Q: What is the starting design, and how does it sit on its target?

A: It is a nanobody against a DUF4142 domain-containing protein from Bacteroidota. Nothing here is measured: structures and binding effects are all model predictions.

Target: MKKMFIATSVVALLAVACDKDDENKVNNTDRDFVKLASISNNAEMMAGQLATTKATSPLVKAFGSHMVLEHNLAQSDLKTRGSEAGIAVSDTVDAEHKALMTYLNSLSGYSFDTAYMNSQVKDHQKTINFFQMEISGGQHQRIKSYANEYLPHIQQHFTRADSIRKAL

Starting nanobody: DVQLQESGGGLVQAGGSLRLSCAASGSLSSFIIVGWWRQAPGKEREFVARILLGGIIILADSVKGRFTISIDSAENTLALQMNRLKPEDTAVYYCFAQAFREYWGQGTQVTVSS

Predicted starting complex, target first:
Amino acid sequence: MKKMFIATSVVALLAVACDKDDENKVNNTDRDFVKLASISNNAEMMAGQLATTKATSPLVKAFGSHMVLEHNLAQSDLKTRGSEAGIAVSDTVDAEHKALMTYLNSLSGYSFDTAYMNSQVKDHQKTINFFQMEISGGQHQRIKSYANEYLPHIQQHFTRADSIRKAL
Amino acid sequence: DVQLQESGGGLVQAGGSLRLSCAASGSLSSFIIVGWWRQAPGKEREFVARILLGGIIILADSVKGRFTISIDSAENTLALQMNRLKPEDTAVYYCFAQAFREYWGQGTQVTVSS
């Protein structure tokens, strides 16, 4: 009779269920990353918007416009994955970036361009670092995949920012 | 290579206070995470308090309302103010910093007697 086929199927299903539970867990690395990534996206959109109006160099204006677009898309995706992981995502920035915005607003001409591009190099290097921390130490698969998918874009932003900075 | 050095540990009566300090050879503001972890005998090392990039403070539930974490930028030190200490807080306390790599201090003993 066909009773042996049922036992084999049950064992296979149990193995799959165990793997899924580990993929859905959230650790402190995931929680810290979502918080830092959200702040970074919002800060880059604010500073990029300012560069589109205040920068003198066409390259700096274009870089600012690119930051607004790409970080807006990255933030929307982060909100979706944060919801899946049960991690709240807020559209806020930290005190350090608020102080930077005040400083940048006080500048004009190429002084703005230099200060903005210097800040972009510094901030994107820090962002590369905490993306790598999530890739290596995160647990939730949808949050880790966000870090993996966007890290190349963050690295391209860093390289482009550094190139523009040196040309100023 | 970053070096971390803890100080301020010792023996204290339950209900008392201690302040731990951690001196760093590199700028503490350059790290993504700085914080304090502890390990009691026979137990796994556990999270106590941390500061994320941008000054975001996170405390373990077991120490909320009793412990305070701060950075003194002028002295380049990380501090843990521990108030209303309990015997359960007895552990080796480790300073921690992370950017690309993790850095740990050698630890300082805190002993809370009943």

Numbering is sequential along each chain, not by an antibody scheme. The nanobody lies against a mostly helical surface. In CDR1, Ile32 packs against target Lys126, Asn129, Phe130 and Met133. That methionine also meets Ile33 and CDR3's Gln98. In CDR2, Arg50 forms a salt bridge with target Asp32, Leu52 rests on the same aspartate, Leu53 on Lys126 and Phe130, and Ile56 on Lys35. Each round mutates the baseline, the best nanobody so far.

Q: Arg50 pairs with target Asp32 and touches Asn28. Does Arg50Thr affect binding?

A: It seems to: predicted binding weakens sharply, and no reliable pose emerges. Threonine is short and neutral, so the lost salt bridge is the likely cause.

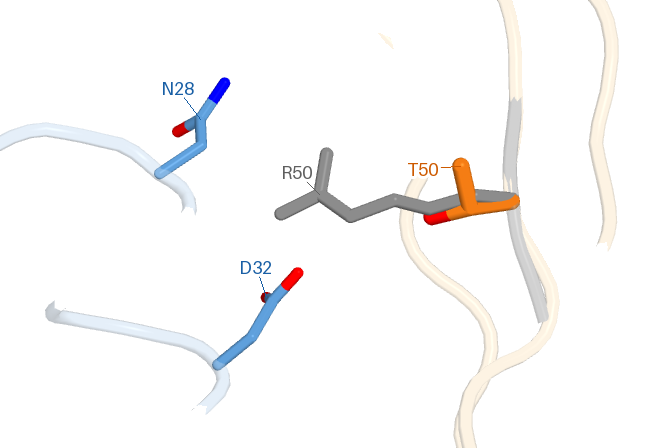
Arg50Thr overlaid on the baseline pose near target Asn28 and Asp32, with the old side chain gray, the new orange and target residues blue. Here and below, any dashes link polar atoms that lie close in one sampled model; the description keeps to bonds found in a majority of the models.

Q: What do Arg50Asn, Leu52Val and Gly54Asp do to the interaction? The first two sites contact target Asp32, and Gly54 grazes Asp94 and Glu96.

A: They loosen it greatly in the model, leaving the placement uncertain. Losing arginine and adding an acid near target acids could both contribute.

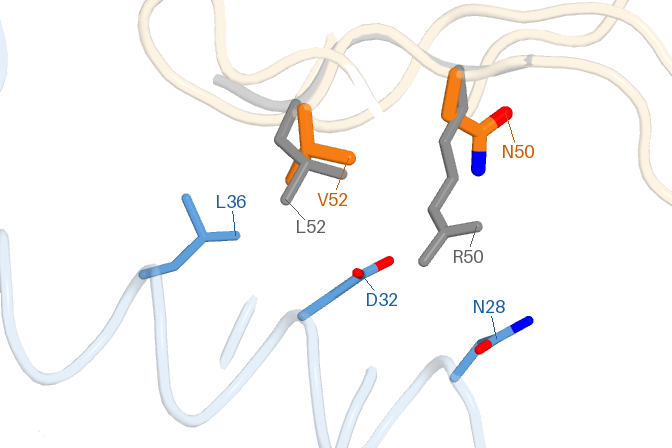
Arg50Asn and Leu52Val overlaid on the baseline pose, with target Asn28, Asp32 and Leu36.

Q: CDR2's Ile58 brushes target Asp32 and Lys35. Summarise the consequence of Ile58Lys.

A: Greatly reduced predicted binding, with no dependable pose. Repulsion from Lys35 is possible, though such faint contacts hardly explain the size of the drop.

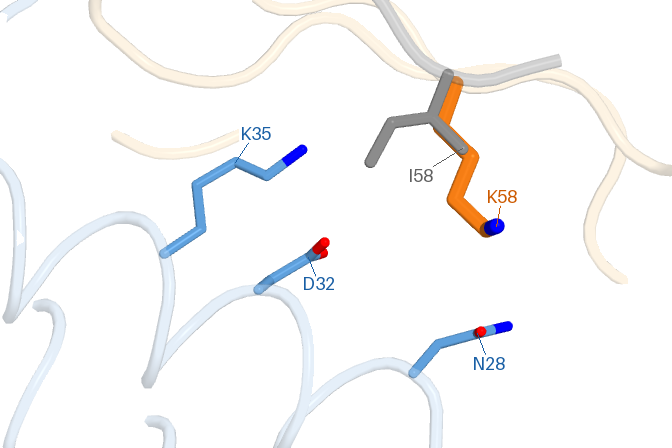
Ile58Lys beside target Asn28, Asp32 and Lys35.

Q: Leu52 rests on target Asp32, and CDR3's Phe100 skims Gln132. Where does Leu52Ile with Phe100Leu land relative to the baseline?

A: Far below it, as predicted, without a settled pose. Isoleucine branches nearer the backbone and may fit poorly, but either mutation could be responsible.

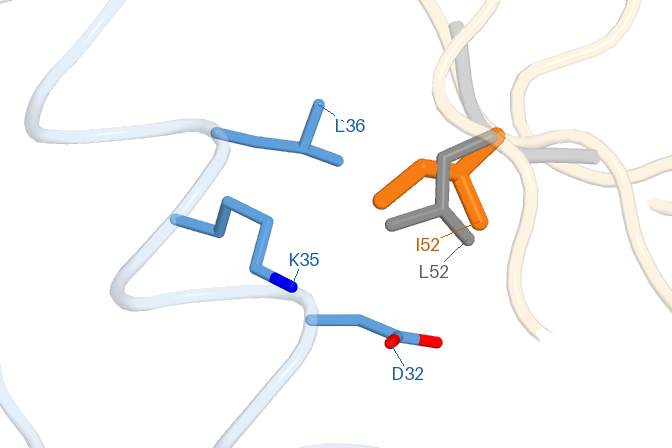
Leu52Ile beside target Asp32, Lys35 and Leu36.

Q: Ile33 packs against target Met133. Tell me whether Ile33Val affects binding.

A: It seems to: predicted binding improves greatly, making this the baseline. Val33 packs against target Asp32 instead. Arg50 adds packing on that aspartate, Leu53 reaches Leu36, and Gln98 hydrogen-bonds to Thr29. Removing a methyl group probably lets the loops settle closer to that helix.

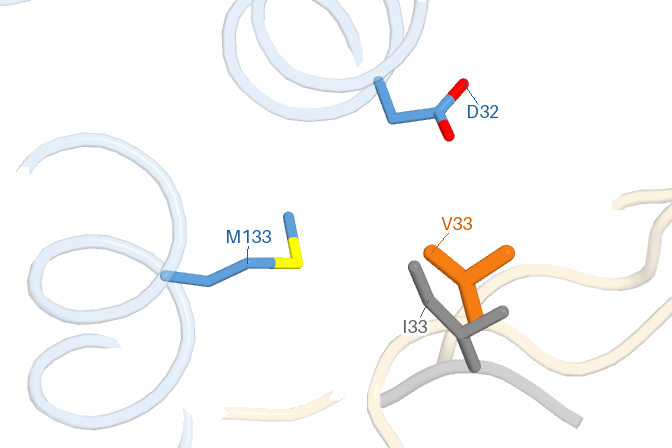
Ile33Val with target Asp32 and Met133.

Q: Ile32 touches target Asn129, Phe130 and Met133, while Gln98 contacts Thr29 and Met133. Say what Ile32Val with Gln98Leu does.

A: The modelled interaction loosens greatly, and the pose is unresolved. Leucine cannot keep the hydrogen bond to Thr29, a plausible cost, though valine may share the blame.

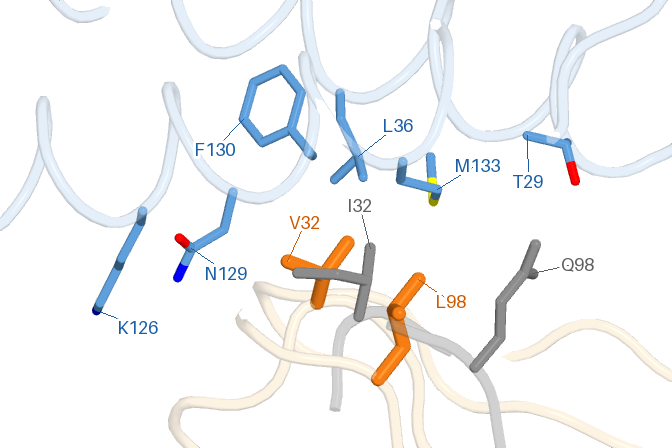
Ile32Val and Gln98Leu with target Thr29, Leu36, Lys126, Asn129, Phe130 and Met133.

Q: Arg50 still engages target Asn28 and Asp32. What is the consequence of Arg50Asn alone?

A: Much reduced predicted binding, with no trustworthy placement. Asparagine can hydrogen-bond, but polarity apparently cannot replace arginine's reach and charge.

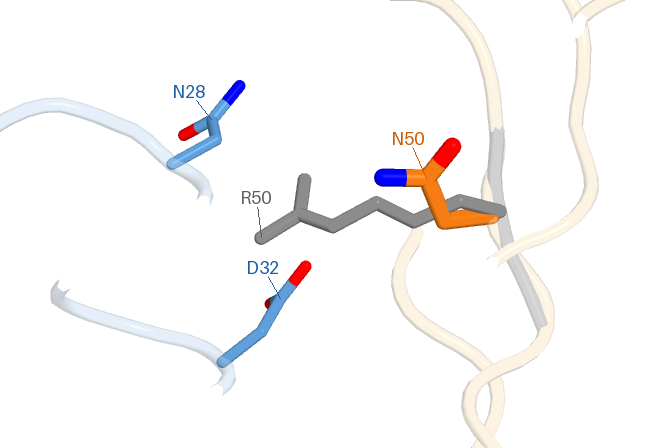
Arg50Asn overlaid on the baseline pose, with target Asn28 and Asp32.

Q: Where does the Arg50Phe, Leu53Thr and Phe100Val variant land? Arg50 pairs with target Asp32, Leu53 touches Leu36 and Lys126, and Phe100 rests on Ser136 with a backbone hydrogen bond.

A: Far below the baseline in the prediction, with no clear pose. Losing the salt bridge may suffice, so the other two mutations cannot be judged.

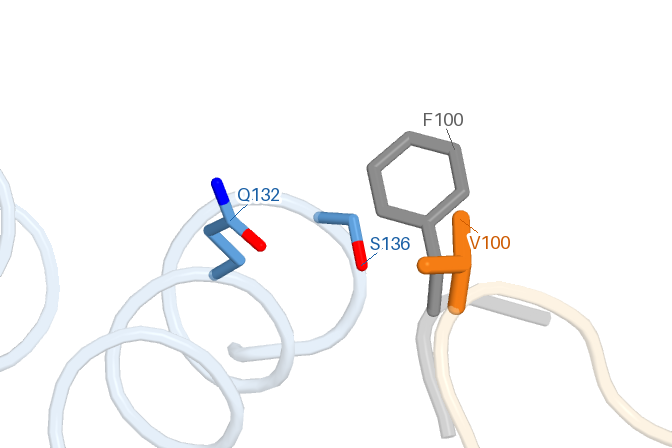
Phe100Val overlaid on the baseline pose, with target Gln132 and Ser136.

Q: Do Arg50His, Gln98Leu and Phe100Gln affect binding? The old residues bond with target Asp32, Thr29 and Ser136, respectively.

A: They seem to: computed binding weakens sharply and the docking becomes unreliable. Histidine is mostly neutral and leucine nonpolar, so both the salt bridge and the Thr29 bond probably go.

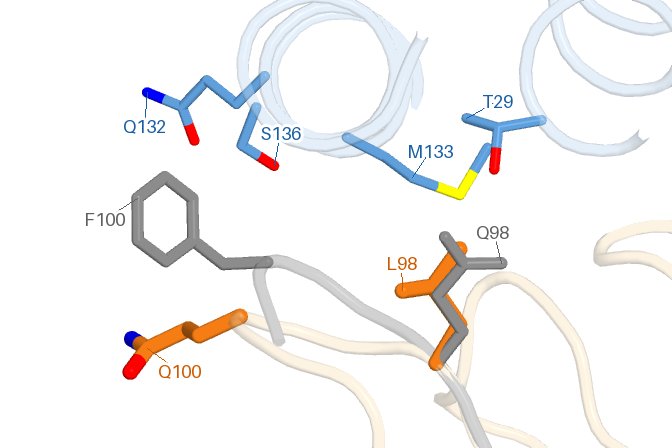
Phe100Gln and Gln98Leu overlaid on the baseline pose, with target Thr29, Gln132, Met133 and Ser136.

Q: CDR3's Arg101 has no lasting target contact. What does Arg101Lys do to the interaction?

A: Nothing notable; the predicted interaction holds, and the baseline keeps arginine. Lysine also stays clear of the target and preserves the charge, which probably explains the tie.

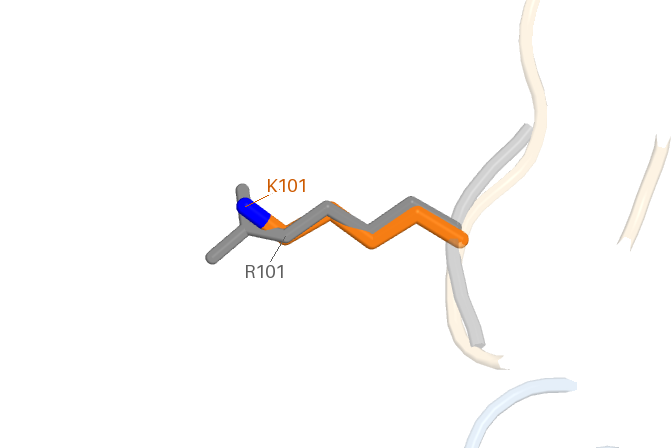
Arg101Lys, with no target residue near enough to draw.

Q: Ile32 lies on target Asn129, Phe130 and Met133, and Phe100 on Ser136. Summarise the consequence of Ile32Asn with Phe100Val.

A: Enhanced predicted binding, and both are carried forward. Asn32 still packs against Phe130 and Met133, while Val100 trades Ser136 for Gln132. A smaller residue at 100 may seat CDR3 better, but neither mutation can be credited separately.

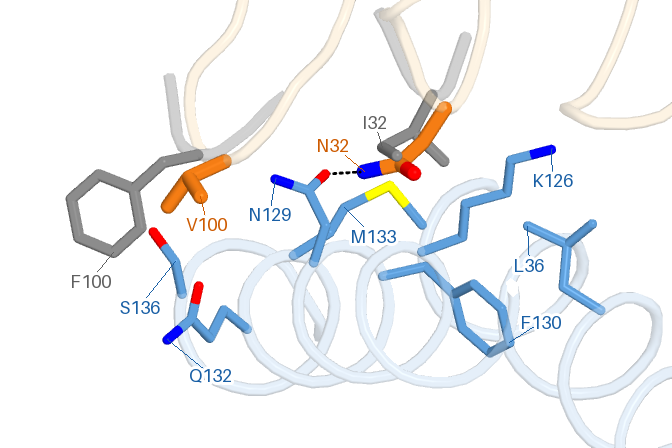
Ile32Asn and Phe100Val with target Leu36, Lys126, Asn129, Phe130, Gln132, Met133 and Ser136.

Q: With Arg50 on target Asn28 and Asp32, and Val100 on Gln132, where does Arg50Asn plus Val100Glu land?

A: Far below the baseline, the model predicts, and without a firm pose. Arg50Asn was already costly alone, so this says little about glutamate.

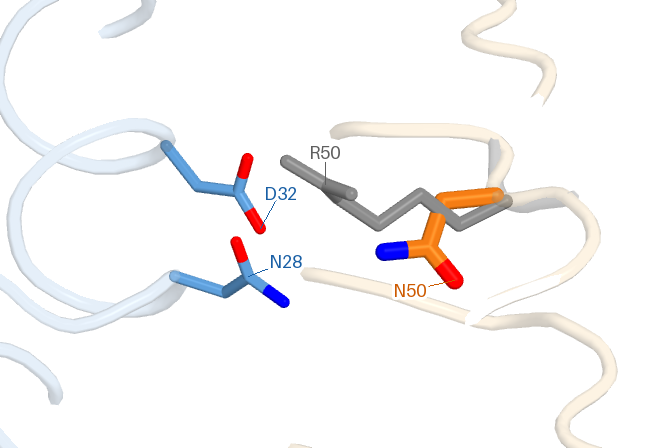
Arg50Asn overlaid on the baseline pose, with target Asn28 and Asp32.

Q: In CDR3, Ala99 grazes target Met133, while Arg101 and Glu102 make no regular contact. Do Ala99Pro, Arg101Lys and Glu102Lys affect binding?

A: They seem to: predicted binding improves, and all three join the baseline. Pro99 brushes target Asn129, Lys101 Ser136, and Lys102 Asn27, Thr29 and Gly137. Binder Asn32 gains a hydrogen bond to the Asn129 backbone, while Leu53 loses contact with Phe130. Proline may stiffen the loop, or the charge reversal may help, but their shares are unknown.

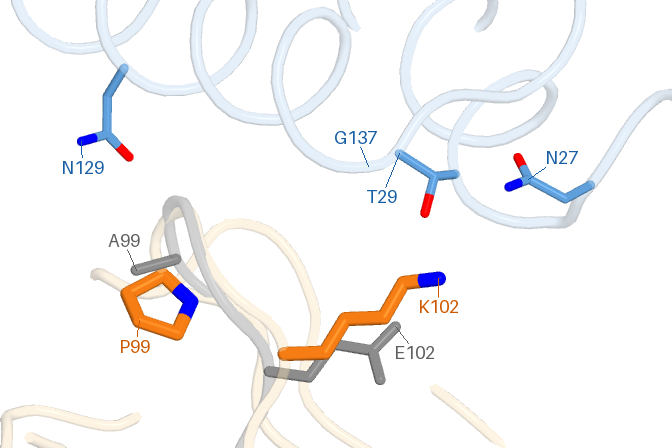
Glu102Lys and Ala99Pro with target Asn27, Thr29, Asn129 and Gly137.

Q: Arg50 pairs with target Asp32, Leu52 packs against Asp32, Lys35 and Leu36, and Ile56 meets Lys35. Say what Arg50Lys, Leu52Phe and Ile56Phe do.

A: They greatly loosen the predicted interaction, and no convincing pose remains. Lysine keeps the charge but lacks arginine's forked tip, and two aromatic rings may crowd the helix. The effects cannot be separated.

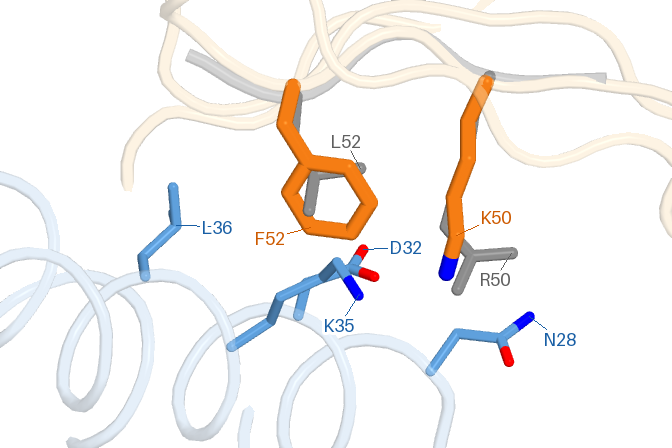
Leu52Phe and Arg50Lys overlaid on the baseline pose, with target Asn28, Asp32, Lys35 and Leu36.

Q: Asn32 bonds to target Asn129 and touches Phe130 and Met133; Leu52 covers Asp32, Lys35 and Leu36. What follows from Asn32Val with Leu52Asp?

A: Greatly reduced predicted binding, with the placement in doubt. Valine's side chain cannot hydrogen-bond, and aspartate would sit beside target Asp32, so either could hurt.

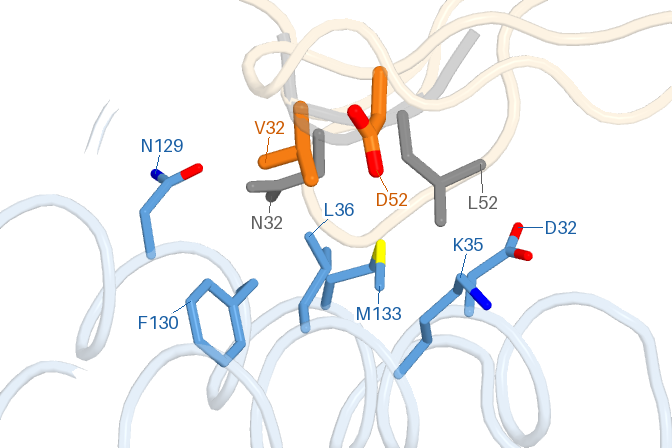
Asn32Val and Leu52Asp with target Asp32, Lys35, Leu36, Asn129, Phe130 and Met133.

Q: Where does Leu52Gln alone land, given leucine's packing on target Asp32, Lys35 and Leu36?

A: Far below the baseline in the model, with no secure pose. A polar amide probably fits poorly against Leu36 and the carbon chain of Lys35.

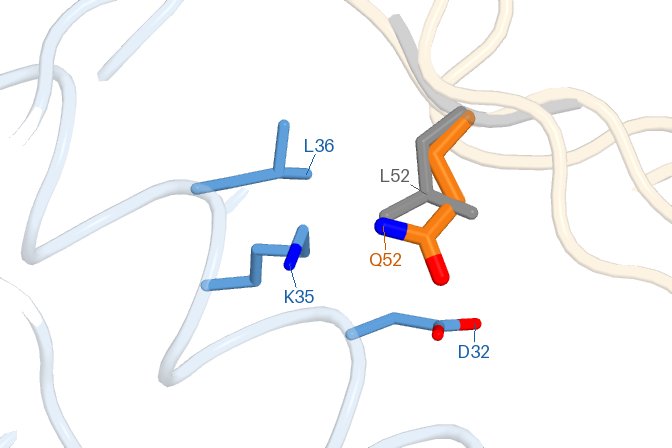
Leu52Gln beside target Asp32, Lys35 and Leu36.

Q: Which design is best overall?

A: The one carrying Ile32Asn, Ile33Val, Ala99Pro, Phe100Val, Arg101Lys and Glu102Lys. Its predicted binding is far better than the start's, with a confidently modelled interface.

Final nanobody: DVQLQESGGGLVQAGGSLRLSCAASGSLSSFNVVGWWRQAPGKEREFVARILLGGIIILADSVKGRFTISIDSAENTLALQMNRLKPEDTAVYYCFAQPVKKYWGQGTQVTVSS

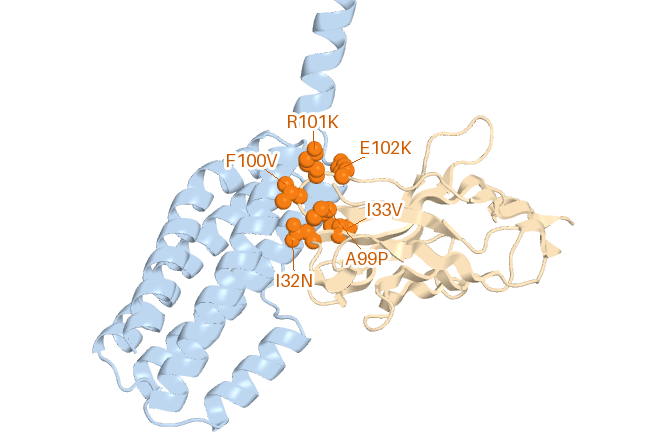
The final complex, target pale blue and nanobody pale orange, with side chains changed from the start as orange spheres.

Q: What does this target want from a binder?

A: The predictions favor surrounding target Asp32 with arginine at binder position 50 for the salt bridge, a compact valine at 33, and leucine at 52, which also covers Lys35 and Leu36. Nonpolar Leu53 and Ile56 rest on the target's lysines, and Gln98 bonds to Thr29, though none of these three was varied alone.

Against the target's other helix, they favor Asn32, which bonds to Asn129 and packs against Phe130 and Met133, with Val100 on Gln132 and proline and lysines nearby in CDR3. That support comes from combined mutations.

They disfavor short, neutral residues at 50, glutamine at 52 and lysine at 58. Every variant that replaced Arg50, Leu52 or Gln98 is predicted to bind far worse, although many carried other changes too.